# Substitutions in a minibinder designed against an Aerococcus helix-turn-helix transcriptional regulator

Target sequence: MDHLSNLISMNKYYMIRLFSEAFSASPIDYLIKVRIDKTKQLLKATNFSISHVGKLVGFGSASYFSKMFKRLNGISPSQYRKEHSQDNKGNN

Starting minibinder: PPGDASPADIALFRAILRRAKRVLRRLLRKLPRAGREAFVEAAFAVVEGYVDEDSPTMRRLFEQFKRDAWEIYEASLAQ

Predicted structure:
Amino acid sequence: MDHLSNLISMNKYYMIRLFSEAFSASPIDYLIKVRIDKTKQLLKATNFSISHVGKLVGFGSASYFSKMFKRLNGISPSQYRKEHSQDNKGNN
Amino acid sequence: PPGDASPADIALFRAILRRAKRVLRRLLRKLPRAGREAFVEAAFAVVEGYVDEDSPTMRRLFEQFKRDAWEIYEASLAQ
């Protein structure tokens, strides 16, 4: 029973969890959510490309937009559109 | 410059960096010294998730953040 070895092996994941919880409880996360929520409306209501949707709300790159969208919603913008399109049949 | 993140994205990233440094300043001294280096590296891992790798400005800001974070770490050791 090596308590120091157990502490060292757990520190990385425990520290990531600890930092993430302190960091994520912030008004900044709320502001990001508000911006991403505007893209959800565009994804549901339009046939604009994913890249164009990101640019319309001010993201500088499609990859960055998709990364932030997935971070906040758990799924990609294109998967979100597929699940929430106006007819759910994936047309247009 | 062409290919950089938008001013709005850069401003958001600067706010993320300020918050990350605030968390480090608040919590490092509360940790055993043996865990403080790992906590700084955890901050790097979390903040890196917000970096637009195609943005020279965000990459530069992230490198400066890492230097600032090690300074905060050193201050935590000086009591």

All structures and binding changes reported here came from a computational model that assessed predicted interfaces, and none was measured.

## I16→F, L24→Q and V46→A

The first candidate changed binder I16, which lay against target F23, together with L24 and V46, which rested on target F19. Predicted binding was weaker, and the starting design remained the baseline. No reliable pose emerged. Nonpolar packing around these target rings may have been disrupted, but the substitutions could not be judged separately.

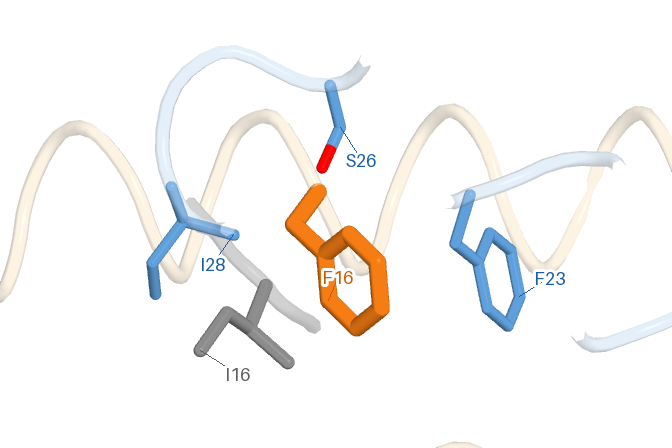
Binder I16→F near target F23, S26 and I28, with the old side chain gray, the new one orange and target residues blue. The close-ups each come from a single predicted structure, whose polar contacts are dashed; a bond that most other predictions lack is treated as absent in the text.

## A38→N

Binder A38, in helix 2, only grazed target M15. With asparagine there, computed binding was essentially unchanged, and the baseline stood. N38 brushed target M10, N11, K12 and M15, apparently too lightly to matter.

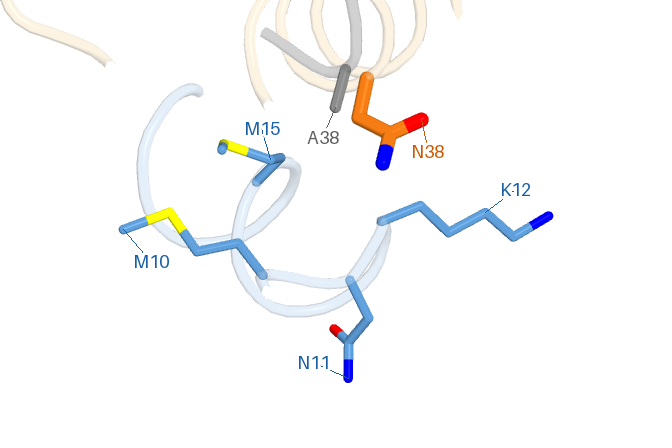
Binder A38→N beside target M10, N11, K12 and M15.

## R19→H

Binder R19, in helix 1, lay against target F23, S26 and I28 and hydrogen-bonded to S26 and the A22 backbone. The histidine candidate was about as likely to bind, by the model, and was not adopted. H19 kept the packing and the S26 bond while shifting its backbone bond to target F23, so it probably did much the same job.

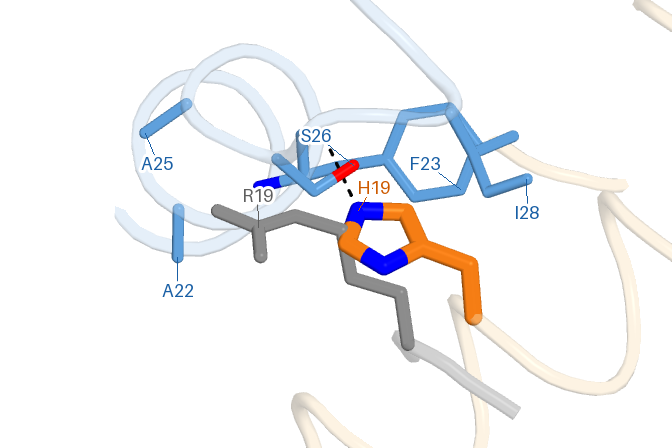
Binder R19→H with target A22, F23, S26 and I28.

## G49→D

Binder G49, late in helix 2, made only slight contact with target K67. The modelled interface improved with aspartate, and this candidate became the baseline. D49 formed a salt bridge with target R71, suggesting that an acid suited this basic patch. Elsewhere, binder D9 exchanged its contacts with target G60 and Y64 for a salt bridge to R35, so the gain may not have been purely local.

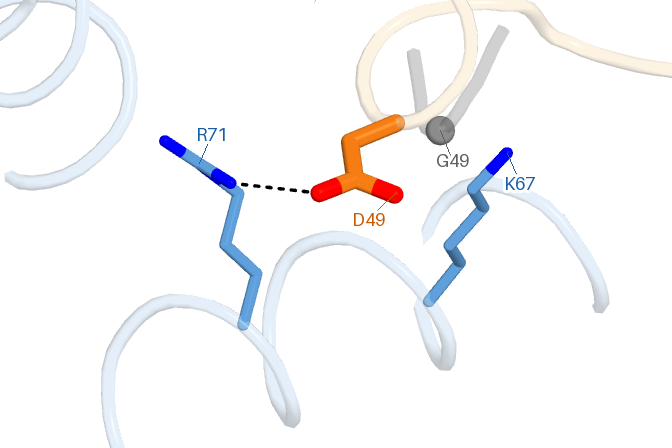
Binder G49→D beside target K67 and R71.

## R19→D

In the new baseline, binder R19 touched target F23 and I28 and hydrogen-bonded to the F23 backbone. Aspartate gave stronger predicted binding and was carried forward. D19 sat against target S26 and I28 and bonded to the I28 backbone, while binder D9 returned to target G60. Target I28 lies near the start of a helix, where exposed backbone amides plausibly favored a short, negatively charged acceptor.

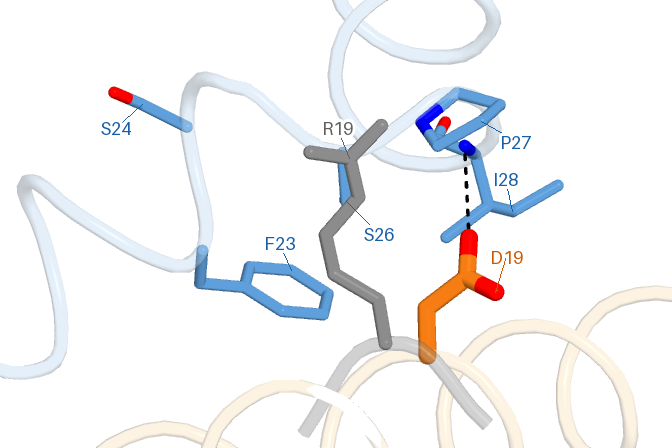
Binder R19→D with target F23, S26, P27 and I28.

## L17→N

Binder L17, in helix 1, had no lasting contact with the target. Computed binding went up with asparagine, which joined the baseline. N17 made no stable contact either, and neighboring binder I16 lost its packing on target F23. The contacts did not explain the gain.

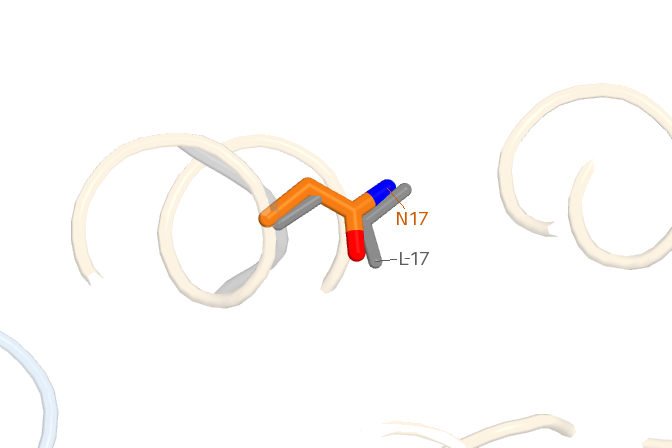
Binder L17→N, with no target residue near enough to be drawn.

## S6→T

Binder S6, in the loop before helix 1, rested on target G60. Threonine left the modelled interface about as good as before, and serine was retained. T6 made the same contact, so its extra methyl group seemed to add little.

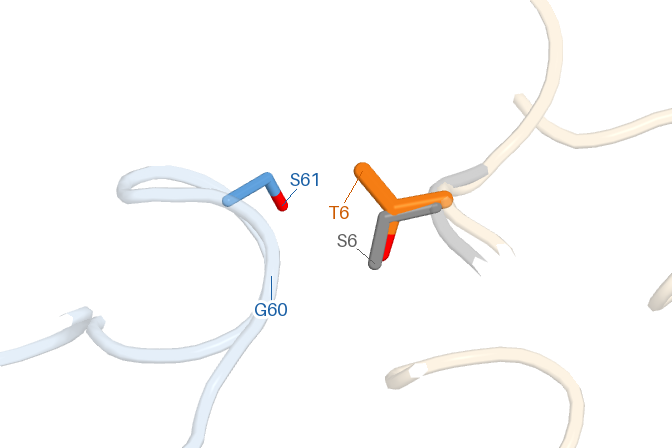
Binder S6→T beside target G60 and S61.

## D9→G, F39→N and M58→K

Binder D9 hydrogen-bonded to target G60 and S61 and lay against Y64. Binder F39 covered target M15, L18 and F19, and binder M58 touched target Y64. With all three replaced, the candidate was far less likely to bind, by the model, and was discarded. It had no dependable pose. Removing a polar anchor while putting polar groups into nonpolar contacts probably cost too much, although no single substitution could be blamed.

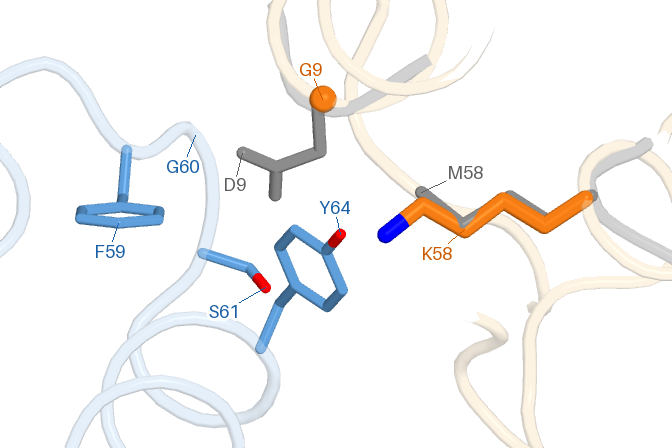
Binder D9→G and M58→K, laid onto the earlier design's pose, near target F59, G60, S61 and Y64.

## I16→Y

Binder I16 was nestled against target I28 and I32. Tyrosine made predicted binding much weaker, and the baseline was kept. Y16 still touched these residues and also reached target F23. The added contact evidently did not help, perhaps because a bulky ring with a hydroxyl group fitted this nonpolar site poorly.

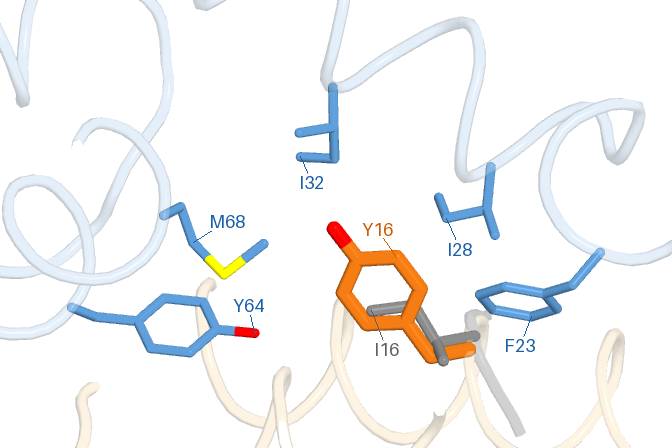
Binder I16→Y among target F23, I28, I32, Y64 and M68.

## D19→R, A38→S and F39→L

Binder D19 held the backbone of target I28, binder A38 skimmed target M10 and M15, and binder F39 lay over target M15, L18 and F19. The modelled interface deteriorated when they were replaced together, so the baseline stayed.

R19 bonded to the backbones of target F23 and S24 instead of I28, S38 remained peripheral, and L39 did not reach target L18. Binder S6 and D9 also lost contact with target G60. Losing the aspartate was a plausible cause, though this candidate did not isolate it.

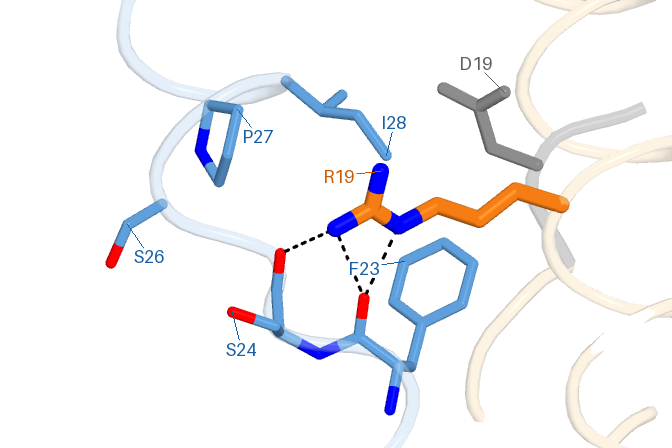
Binder D19→R with target F23, S24, S26 and I28.

## D19→L

Leucine alone replaced binder D19, which touched target S26 and bonded to the I28 backbone. Computed binding went down sharply, and aspartate was retained. L19 lay against target F23 and I28, but its side chain could not accept a hydrogen bond. Binder S6 and D9 also loosened their hold on the target's G60–S61 loop. Nonpolar packing apparently could not replace the polar interaction.

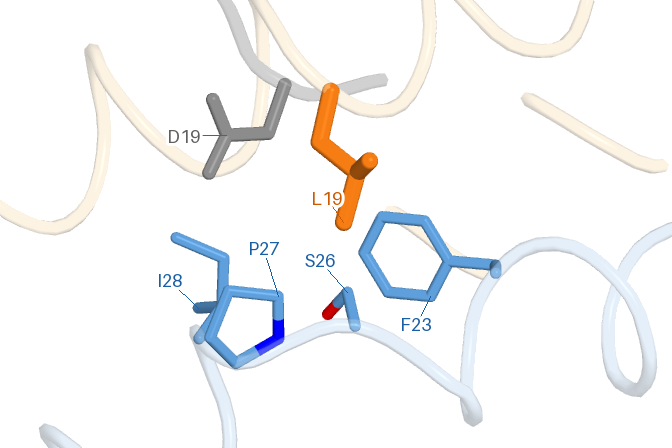
Binder D19→L with target F23, S26, P27 and I28.

## I16→K

This candidate put lysine in place of binder I16, the packing partner of target I28 and I32. It was expected to be a much weaker binder and was set aside. K16 formed a salt bridge with target D29 and touched F23 and I28, but left I32, while binder D19 lost its bond to the target I28 backbone. As with tyrosine, a longer side chain with a polar tip seemed ill suited to the site.

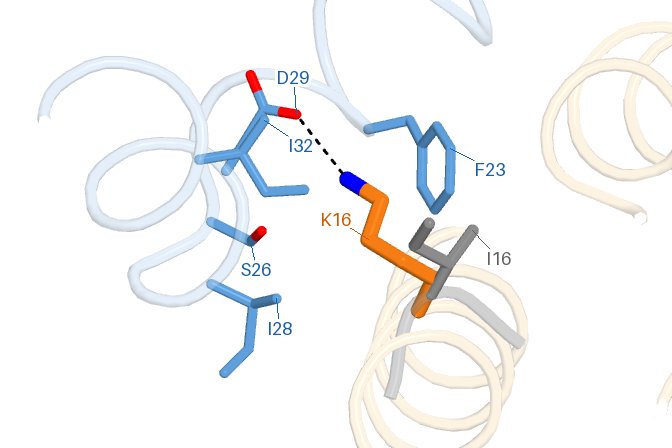
Binder I16→K with target F23, I28, D29 and I32.

## D19→R

Arginine was next restored on its own, replacing binder D19 at target S26 and I28. Predicted binding was weaker, leaving the baseline in place. R19 bonded to the target F23 backbone rather than that of I28, and binder S6 and D9 again lost packing on target G60. This substitution was thus sufficient for a decline, and could have accounted for the one seen alongside A38→S and F39→L.

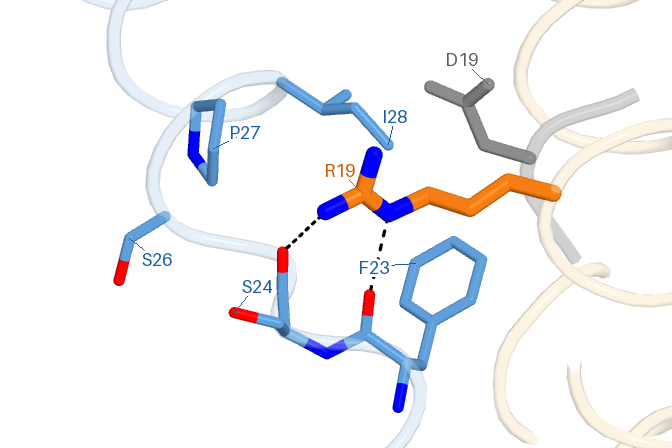
Binder D19→R with target F23, S26, P27 and I28.

## A15→E, D19→Q and F39→L

Binder A15 and D19 both adjoined target I28, while binder F39 contacted target M15, L18 and F19. The combined substitutions made the modelled interface deteriorate markedly, and none was kept.

E15 placed a charge beside nonpolar target I28, Q19 stayed against target S26 and I28 without the backbone bond, and L39 touched target M15 and F19. The missing bond fitted the pattern at position 19, but the other substitutions may have contributed.

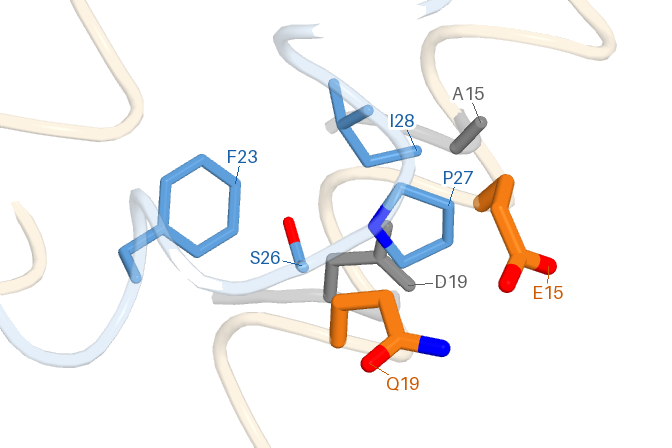
Binder D19→Q and A15→E near target F23, S26, P27 and I28.

## S6→N, V23→I and F39→L

Binder S6 touched target G60, binder V23 met target F19 and A22, and binder F39 spanned target M15, L18 and F19. This candidate was more likely to bind, by the model, and became the baseline with all three substitutions.

N6 added a hydrogen bond to the target G60 backbone, I23 extended its packing to target F23, and L39 kept target M15 and F19. Binder I16, L27 and L31 gained contacts with target F23, F19 and M15, respectively. Fuller nonpolar packing and the new bond may both have helped, but credit could not be divided. Leucine at position 39 was at least tolerated.

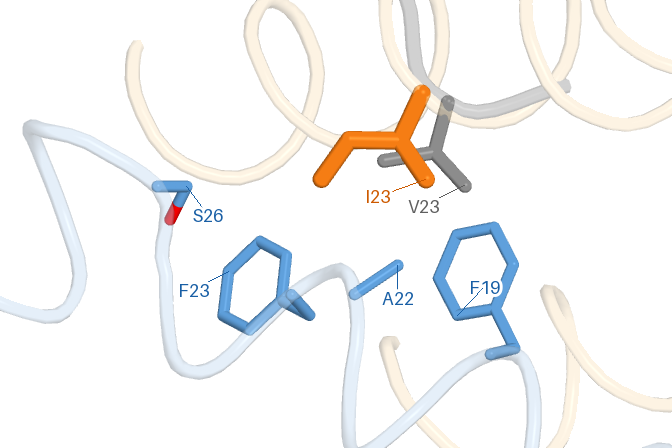
Binder V23→I against target F19, A22, F23 and S26.

## E53→L

Binder E53, in the loop after helix 2, had no persistent partner on the target. Computed binding hardly moved with leucine, and the baseline was unchanged. L53 found no partner either, consistent with a position outside the interface.

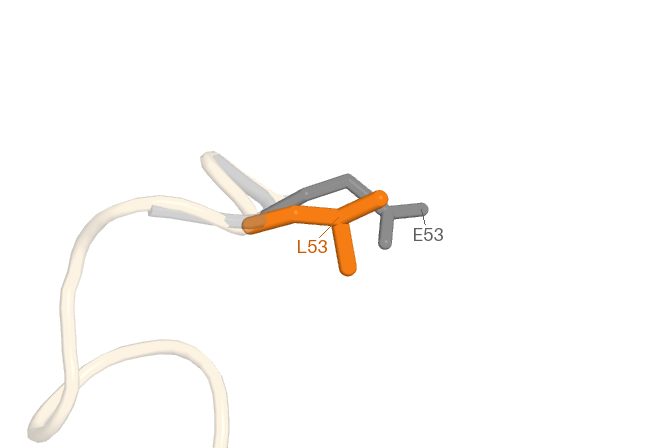
Binder E53→L, with no target residue within drawing range.

## A20→K

Binder A20, in helix 1, sat against target F19. The lysine candidate was expected to be a far weaker binder and was not taken forward. K20 touched target F19 and F23 and formed a salt bridge with D29. However, binder D19 lost its bond to the target I28 backbone and came close to the like-charged D29, and binder I16 lost target F23 and I28. The long side chain probably displaced its neighbors from more valuable interactions.

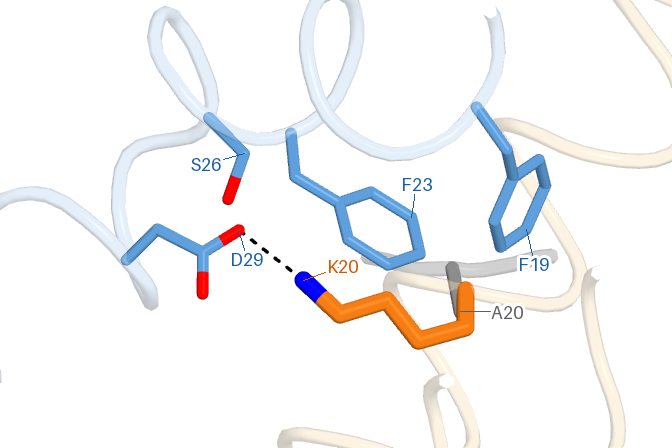
Binder A20→K with target F19, F23, S26 and D29.

## The resulting design and the target's preferences

The best design carried G49→D, R19→D, L17→N, S6→N, V23→I and F39→L. Its modelled interface was a confident one, and its predicted binding was far stronger than that of the starting design.

Final minibinder: PPGDANPADIALFRAINRDAKRILRRLLRKLPRAGREALVEAAFAVVEDYVDEDSPTMRRLFEQFKRDAWEIYEASLAQ

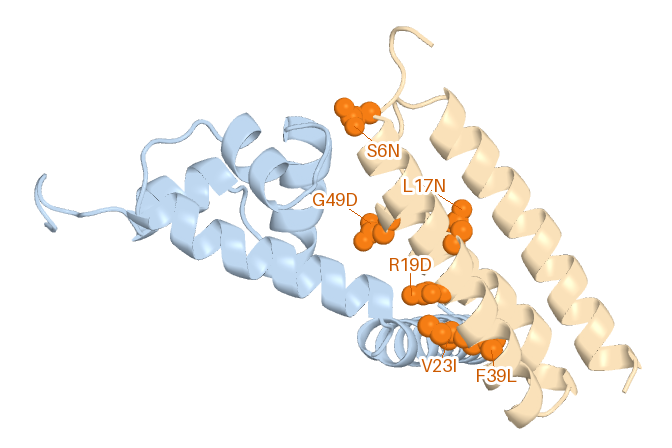
The whole final complex, with the target pale blue, the binder pale orange and side chains that differ from the start shown as orange spheres.

The predictions favored nonpolar side chains over target M15, F19, F23, I28 and I32. Binder L12, I16, A20, I23, L24, L39 and V46 supplied much of this cover, with isoleucine preferred at position 16 and a small residue at position 20. Binder Y50 and M58 contacted the region around target Y64, although Y50 was never varied and M58 only in combination.

Around this core, the predictions favored short polar side chains. Aspartate at binder position 19, bonded to the target I28 backbone, had the clearest support, while N6 and D9 held the target's G60–S61 loop. Aspartate also outperformed glycine at position 49, near target K67 and R71, though its salt bridge was not evident in the final model. Asparagine was favored at position 17 for reasons the contacts did not reveal.

The model disfavored tyrosine or lysine at binder position 16, lysine at 20, and leucine or arginine in place of D19. In particular, gaining a salt bridge to target D29 did not compensate for disturbing the nearby packing and the backbone hydrogen bond.